# Antibody variants against Arabidopsis MKP1

The target is the protein-tyrosine-phosphatase MKP1 from Arabidopsis thaliana.

Target sequence: ECSKVADHIYVGGDAVAKDKSILKNNGITHILNCVGFICPEYFKSDFCYRSLWLQDSPSEDITSILYDVFDYFEDVREQSGRIFVHCCQGVSRSTSLVIAYLMWREGQSFDDAFQYVKSARGIADPNMGFACQLLQCQKRVHA

Starting antibody Fv, with heavy (H:) and light (L:) chains each numbered sequentially: VH: EVQLVESGGGLVQPGRSLRLSCTASGFTFGDYAMDWVRQAPGKGLEWVAEIKSKNYYYDTYYAESVKGRFTISRDDSKSIVYLQMNSLRTEDTALYYCTREVPLQYYFDYWGKGTTVTVSS VL: DIQMTQSPSSVSASVGDRVTITCRASNSINHPLNWYQQKPGKAPKLLIYKASSLQSGVPSRFSGSGSGTDFTLTISSLQPEDFASYFCQQGYNRGWTFGGGTKVEME

Predicted starting complex, target first:
């Protein structure tokens, strides 16, 4: 259930987030917790934590934080770390951030980035609002 | 240019309250998390509190030494961050700095000049 | 919280000297170690972030290095404006703790 969805980025749900051995076996150094209002920082002494408060709702605005997240993913990559990005089930919120990153970093269309992430994690399924938002911001992130 | 100007410090007795203000200019205030960091006379720096931007739901965090006594808040329409300090103790005596935090990176790239809080009998 | 131990607490130096300041974390922190300069009566100013990246406008005589638990700030050739206190700070986990500081003063 811990899926490698990019070179240094892994995605999963809360079940993986609270299993130290799975995280260590995948070489995780950093954790981005998309649901800080629900899930705590289970292993503060072992991993570098950052928390976001994202609702899995079509009305949740994820585009306003994307460049902050991109900068952080790049920081982890530059220090040769591995980041585990999670929400409750690893379906919508966490996968949407990775899709956006691939659009920005690799120049992929939304469709291509989504297919790439879905091939690595078959349950990846951004909610309709997130998908719409990523489609709308495609020109901006490719500029 | 980025500017942070603190105010509201003063001399108070233990157990009393003060409210600090920090007026920001020169950047899009609503996009940034803001912090308070304090420095006791002749001592080092201690992080006190953080308030996140609207995009992070104005979430707040506090140092253990002040949790339950201090409240950080902000008014984005006025570009002001506040620190309400209740039940003040002598160990809260310090110069209080307002700082801007780089999102998700947790380093403080701009600092105000600070406002002094003295808590003594 | 992660404790940050700086050494030395003070150093006397002359213009042109190479000055080295160290910072040790109580737990391994990989990368987010930041350095600040504070001149007497002034607010701190960010010098270095992420262990070795220079903040805009900071002279190249300042450099940072290290990873894990041991970090170093180096001033390759001390200038008159560099007499100040220097603080490290960890951005690894909540607490965002600062070191105790190092005062660099004129010999």
């Amino acid at each position: 259930e811990c899926s490698k969805v990019a070179d240094h980025i892994y995605v999963g749900g809360d079940a993986v987030a609270k299993d130290k051995s799975i995280l260590k076996n995948n070489g995780i150094t950093h954790i981005l917790n998309c649901v800080g209002f629900i899930c705590p920082e289970y292993f503060k002494s072992d991993f570098c934590y950052r928390s976001l408060w994202l609702q899995d709702s079509p009305s949740e605005d994820i585009t306003s934080i994307l460049y902050d997240v991109f900068d952080y993913f790049e920081d982890v990559r530059e220090q040769s770390g591995r980041i585990f990005v999670h929400c409750c089930q690893g379906v919508s919120r966490s996968t949407s951030l990775v899709i956006a990153y691939l659009m920005w970093r690799e120049g992929q269309s939304f469709d291509d980035a989504f297919q790439y992430v879905k091939s690595a994690r078959g349950i990846a399924d951004p909610n309709m609002g997130f998908a719409c938002q990523l489609l709308q911001c495609q020109k901006r992130v490719h500029a | 240019e980025v500017q942070l100007v603190e105010s509201g410090g003063g001399l108070v007795q233990p157990g009393r309250s003060l409210r600090l203000s920090c007026t920001a200019s020169g950047f899009t205030f609503g996009d940034y998390a803001m912090d308070w960091v304090r420095q006791a006379p002749g001592k080092g720096l201690e992080w006190v509190a953080e308030i996140k931007s609207k995009n992070y739901y104005y979430d707040t965090y506090y140092a253990e030494s002040v949790k339950g006594r201090f409240t950080i808040s902000r008014d984005d329409s006025k570009s002001i961050v506040y620190l309400q300090m209740n039940s003040l103790r002598t160990e809260d005596t310090a110069l209080y700095y307002c700082t801007r935090e780089v999102p998700l990176q947790y380093y403080f790239d701009y600092w105000g000049k600070g406002t002094t809080v003295t808590v003594s009998s | 919280d992660i404790q940050m131990t700086q050494s030395p607490s003070s150093v006397s130096a002359s213009v042109g000297d190479r000055v080295t300041i160290t910072c040790r974390a109580s737990n391994s922190i990989n990368h987010p170690l930041n350095w600040y300069q504070q001149k007497p009566g002034k607010a701190p100013k960010l010098l270095i972030y992420k262990a070795s990246s220079l903040q805009s406008g900071v002279p190249s005589r300042f450099s940072g290095s290290g990873s894990g638990t041991d970090f170093t700030l180096t001033i390759s050739s001390l200038q008159p404006e560099d007499f100040a206190s220097y603080f490290c700070q960890q951005g690894y986990n909540r607490g965002w703790t600062f070191g105790g500081g190092t005062k660099v003063e004129m010999e």

All structures and substitution effects described here are computed predictions, not measurements.

## 1. H:Y56T

H:Tyr56, in CDR-H2, rests against target Leu52 and Ile65 and hydrogen bonds to Asp68. Replacing it with threonine brings a large predicted loss, so the starting design remains the reference, the best so far.

No reliable binding pose emerges. Threonine keeps a hydroxyl but is probably too short to cover the hydrophobic patch and reach the aspartate.

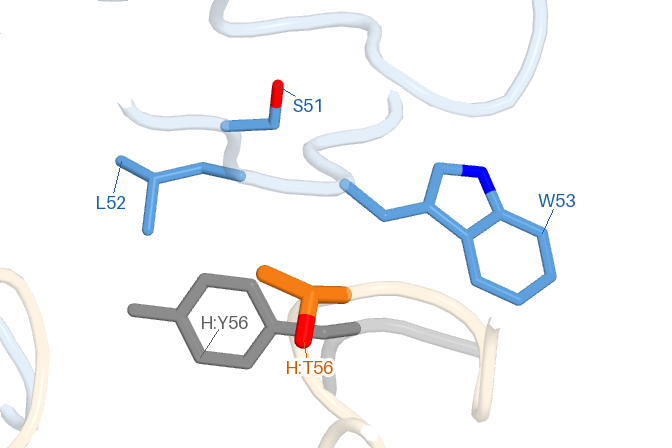
H:Y56T near target Ser51, Leu52 and Trp53, with the old binder overlaid on the new pose (old side chain gray, new orange, target residues blue). The close-ups each come from a single predicted structure, whose polar contacts are dashed; some don't hold up in repeat predictions, and the text doesn't count them.

## 2. L:G91A

L:Gly91, in CDR-L3, hydrogen bonds through its backbone to target Arg50. With alanine here, the modelled interface improves, and this design becomes the reference.

The backbone bond persists, while H:Tyr57 loses its packing against target Trp53. These contacts do not explain the gain, though alanine may steady the loop by restricting its backbone.

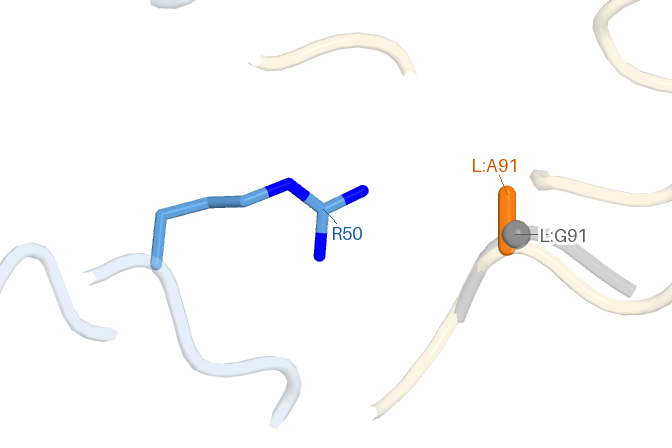
L:G91A beside target Arg50.

## 3. H:Y57N

H:Tyr57, in CDR-H2, lies against target Glu60 and hydrogen bonds to it. The asparagine design underperforms badly in silico and is set aside.

The antibody has no dependable placement on the target. Asparagine can form hydrogen bonds, but it may lack the reach and flat surface of an aromatic ring.

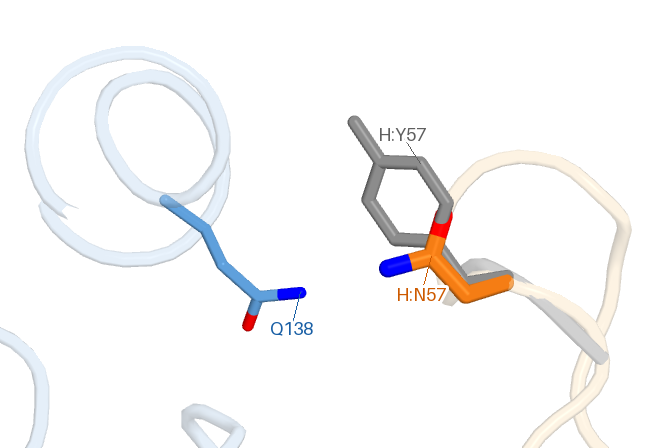
H:Y57N near target Gln138, with the old binder overlaid on the new pose.

## 4. L:Y92D

In CDR-L3, L:Tyr92 contacts target Phe47 and Cys48, hydrogen bonds to the Phe47 backbone, and uses its own backbone to bond with Arg50. Aspartate makes the modelled interface deteriorate sharply, so tyrosine stays.

The pose becomes uncertain. A short, charged side chain is probably a poor replacement for a ring on this nonpolar surface, where it would lose water without gaining much packing.

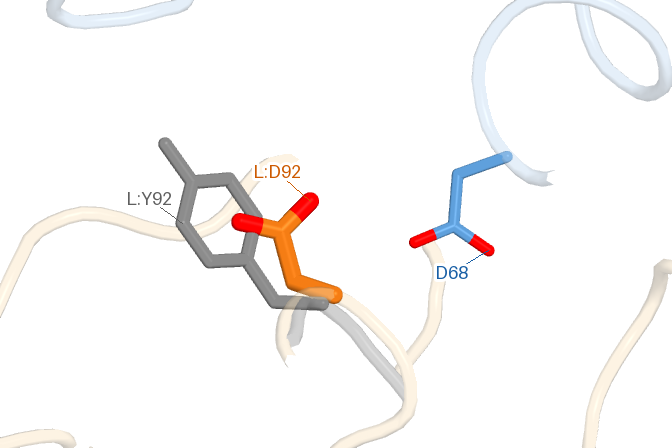
L:Y92D near target Asp68, with the old binder superposed on the new pose.

## 5. H:Y57H

Histidine now replaces H:Tyr57, the partner of target Glu60. This design outperforms the reference in silico and takes its place.

H:His57 keeps a hydrogen bond to Glu60, settles against target Trp53 and bonds to its backbone. H:Asp59 also gains a hydrogen bond to Trp53. A compact ring with two polar nitrogens seems able to serve both target residues while offering packing that asparagine cannot.

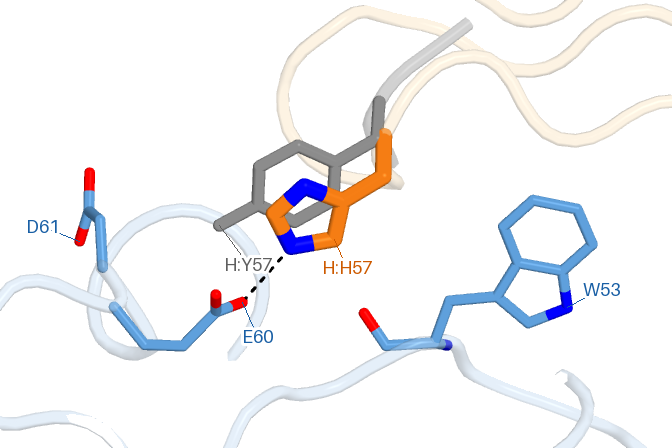
H:Y57H with target Trp53, Glu60 and Asp61.

## 6. H:V102H

H:Val102, in CDR-H3, makes no consistent contact with the target. Histidine leaves the prediction essentially unchanged and is not kept.

H:His102 only grazes target Asp71, to which H:Gln105 gains a hydrogen bond. Around target Trp53, H:His57 loses its contacts, H:Tyr61 gains packing, and the H:Asp59 bond shifts to the backbone. These changes may roughly cancel.

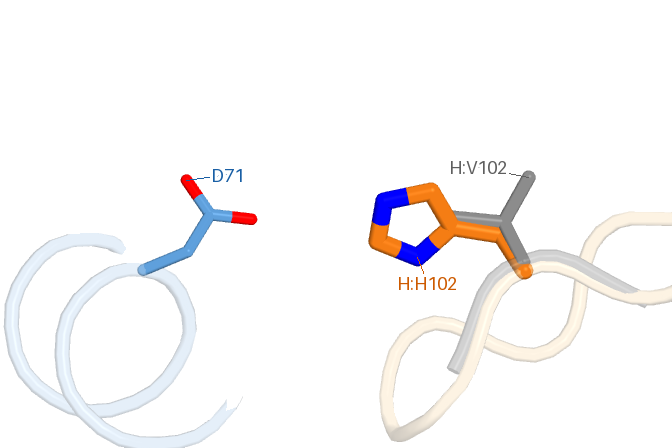
H:V102H beside target Asp71.

## 7. L:P32T

L:Pro32, in CDR-L1, just brushes target Gln79. A large predicted loss follows its substitution with threonine, and the reference stands.

No convincing pose is found, which so faint an original contact cannot explain. Proline may help shape the loop, and threonine may remove that restraint without adding useful contact.

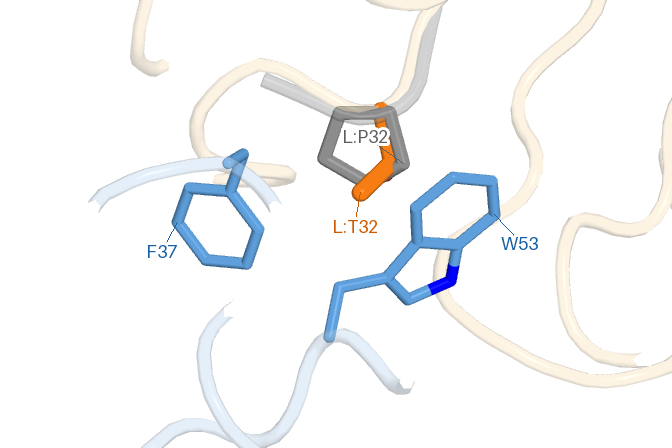
L:P32T near target Phe37 and Trp53, with the old binder overlaid on the new pose.

## 8. H:V102R

Arginine replaces H:Val102, which has no regular target partner. The result is a slight predicted gain, and the substitution is carried forward.

H:Arg102 also lacks a persistent contact in this design. H:Asp59 trades its contacts with target Trp53 for packing against Phe37, and H:Tyr61 loses a hydrogen bond to Trp53. The contacts give no clear reason for the gain, but a positive charge may suit the acidic target helix bearing Asp68, Asp71 and Asp75.

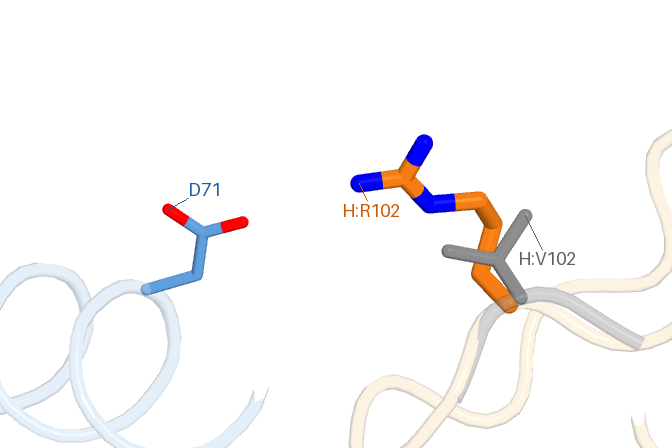
H:V102R beside target Asp71.

## 9. L:P32W

L:Pro32, which only skims target Arg50 and Gln79 in the reference, becomes tryptophan. The modelled interface improves, making this the new reference.

L:Trp32 hydrogen bonds to target His30 and nestles against His30, Cys48, Tyr72 and Asp75. The large indole appears to fill space that proline leaves empty. Unlike threonine, it may add enough contact to repay any loss of loop rigidity.

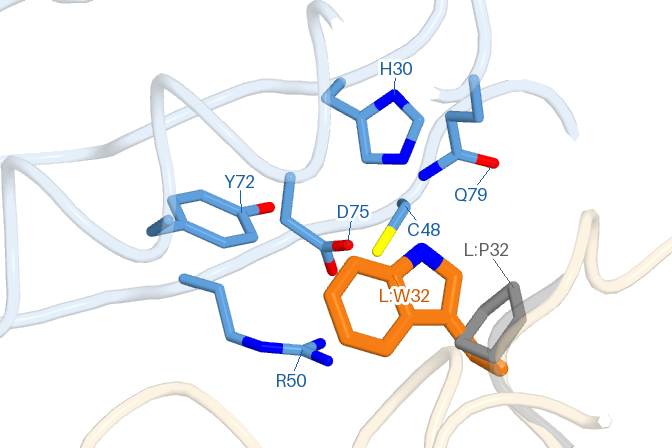
L:P32W among target His30, Cys48, Arg50, Tyr72, Asp75 and Gln79.

## 10. H:N55I + H:H57W

In CDR-H2, isoleucine replaces H:Asn55, which touches and hydrogen bonds to target Ser64, and tryptophan replaces H:His57, which links target Trp53 and Glu60. The pair underperforms in silico, and neither is kept.

H:Ile55 lies against target Ser64 and Ile65. H:Trp57 spreads over Phe37, Trp53, Gln55 and Glu60, keeping the Glu60 bond, while L:Arg94 gains a salt bridge to target Glu41. Losing the hydrogen bonds to Ser64 and the Trp53 backbone may outweigh these additions, but neither substitution can be blamed alone.

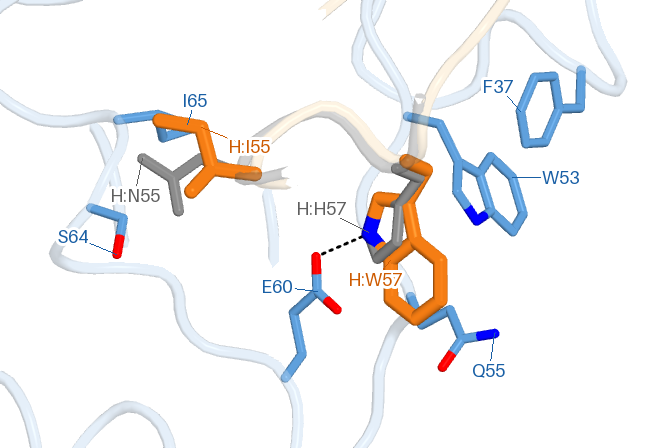
H:N55I + H:H57W with target Phe37, Trp53, Gln55, Glu60, Ser64 and Ile65.

## 11. H:Y56K + L:G95N

H:Tyr56, which contacts target Leu52, Ile65 and Asp68, becomes lysine. L:Gly95, a CDR-L3 residue without a stable target contact, becomes asparagine. The design performs about as well in silico as the reference, which is retained.

The antibody adopts a different pose, with H:Lys56 forming salt bridges to target Asp71 and Asp75 and L:Asn95 finding no lasting partner. Charge pairing may compensate for the lost tyrosine contacts, but this does not show that lysine suits the original site.

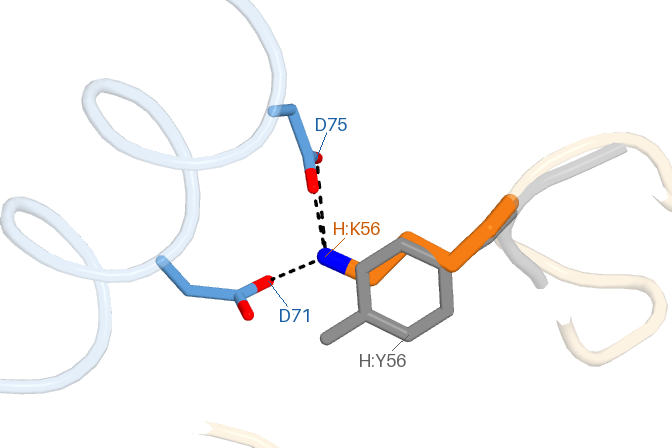
H:Y56K near target Asp71 and Asp75, with the old binder superposed on the new pose.

## 12. L:N30R + L:G95E

Arginine replaces L:Asn30 of CDR-L1, which lightly touches target His30, Cys48 and Gln79, while glutamate replaces the unengaged L:Gly95. Together they yield a predicted gain, and both enter the reference.

L:Arg30 lies along target Thr29 and His30 and hydrogen bonds to the backbone and side chain of Gln79. L:Glu95 makes only glancing contact with target Lys44, although their charges are complementary. Arginine's reach plausibly helps, but the two contributions cannot be separated.

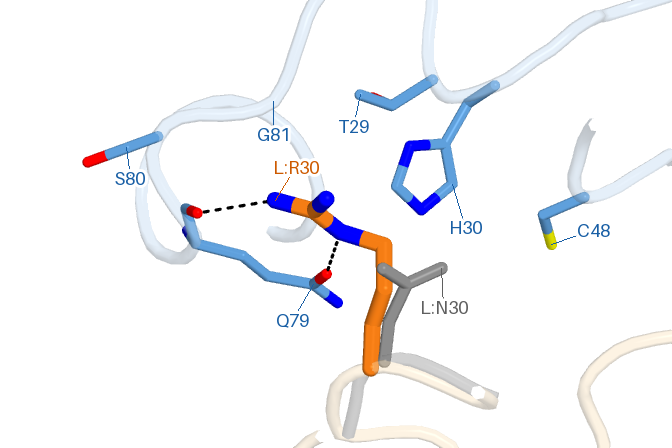
L:N30R with target Thr29, His30, Cys48, Gln79, Ser80 and Gly81.

## 13. L:K50R

L:Lys50, in CDR-L2, sits against target Asp75 and forms a salt bridge with it. With arginine, the modelled interface deteriorates severely, so lysine remains.

Although the charge is preserved, no well-defined pose results. The broader guanidinium group may not fit near Asp75, which L:Trp32 also contacts.

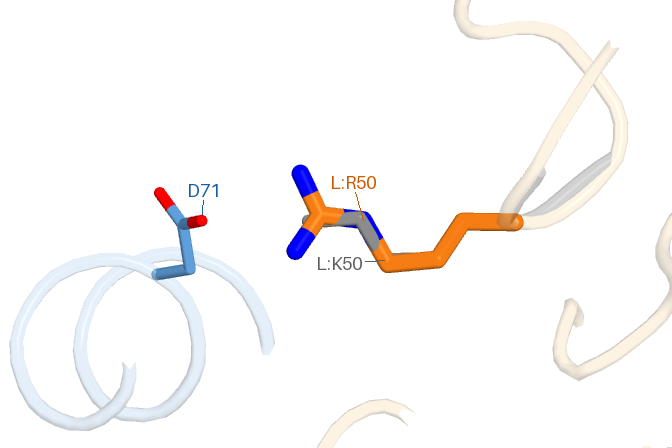
L:K50R near target Asp71, with the old binder overlaid on the new pose.

## 14. H:N55S + H:H57W

H:Asn55, now simply resting against target Ser64, becomes serine, and H:His57, the link to target Trp53 and Glu60, becomes tryptophan. The predicted loss is slight, and the reference is unchanged.

H:Ser55 hydrogen bonds to Ser64. H:Trp57 contacts target Leu52, Trp53, Leu54, Glu60 and Ile65 and keeps the Glu60 bond. Other contacts shift, with H:Asp59 returning to Trp53 and L:Arg30 losing a bond to target Gln79. Both H:Trp57 designs lack histidine's bond to the Trp53 backbone, a possible shared cost. Serine may be better tolerated than isoleucine, though the two designs have different references.

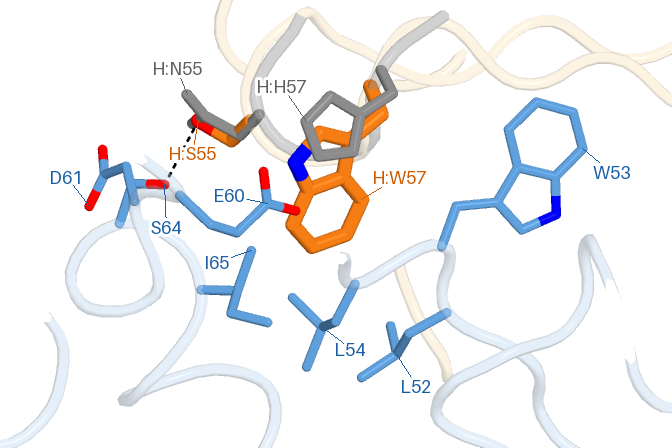
H:N55S + H:H57W with target Leu52, Trp53, Leu54, Glu60, Asp61, Ser64 and Ile65.

## 15. L:A91K

L:Ala91 holds target Arg50 through a backbone hydrogen bond. The lysine design underperforms in silico, so alanine is retained.

That bond survives, but H:Leu104 loses its own backbone bond to Arg50. H:Pro103 leaves target Asp68, H:Arg102 gains a salt bridge there, and H:Asp59 moves from Phe37 to Trp53. A long, positive side chain near Arg50 may repel it or crowd CDR-H3.

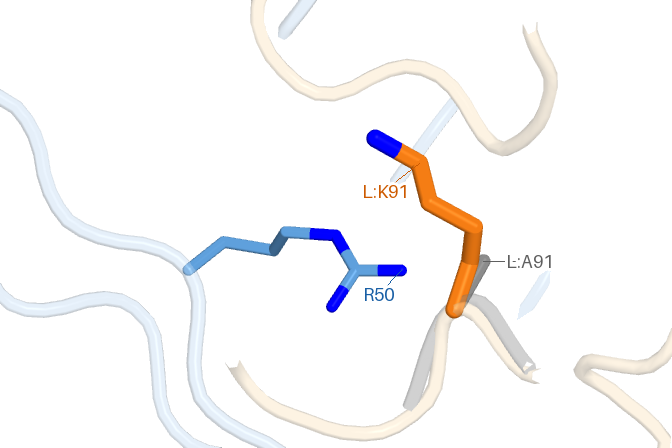
L:A91K beside target Arg50.

## What the predictions favor

The best design combines H:Y57H + H:V102R + L:N30R + L:P32W + L:G91A + L:G95E. It far outperforms the starting design in silico, and its interface is predicted with confidence.

Its sequence: VH: EVQLVESGGGLVQPGRSLRLSCTASGFTFGDYAMDWVRQAPGKGLEWVAEIKSKNYHYDTYYAESVKGRFTISRDDSKSIVYLQMNSLRTEDTALYYCTRERPLQYYFDYWGKGTTVTVSS VL: DIQMTQSPSSVSASVGDRVTITCRASNSIRHWLNWYQQKPGKAPKLLIYKASSLQSGVPSRFSGSGSGTDFTLTISSLQPEDFASYFCQQAYNREWTFGGGTKVEME

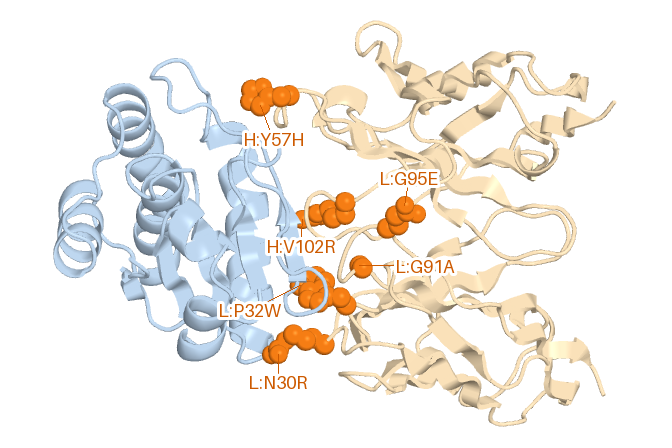
The final complex, with the target pale blue, the binder pale orange and side chains that differ from the start as orange spheres.

The predictions favor aromatic anchors: H:Tyr56 on target Leu52 and Ile65, L:Tyr92 on Phe47 and Cys48, and L:Trp32 against His30 and Tyr72. At H:57, they prefer a compact polar ring that links Trp53 to Glu60.

Target Arg50 is held by the backbones of L:Ala91, L:Tyr92 and H:Leu104, with a small side chain preferred at L:91. H:Leu104 also packs against the target's acidic helix, though it is never varied.

Along that helix, well-placed positive charges are favored: L:Lys50 pairs with Asp75, and in the final model H:Arg102 pairs with Asp71. L:Arg30, reaching Gln79, is favored together with L:Glu95.

The predictions disfavor short polar replacements at H:56, H:57, L:32 and L:92, lysine at L:91, arginine at L:50, and tryptophan at H:57 combined with isoleucine or serine at H:55.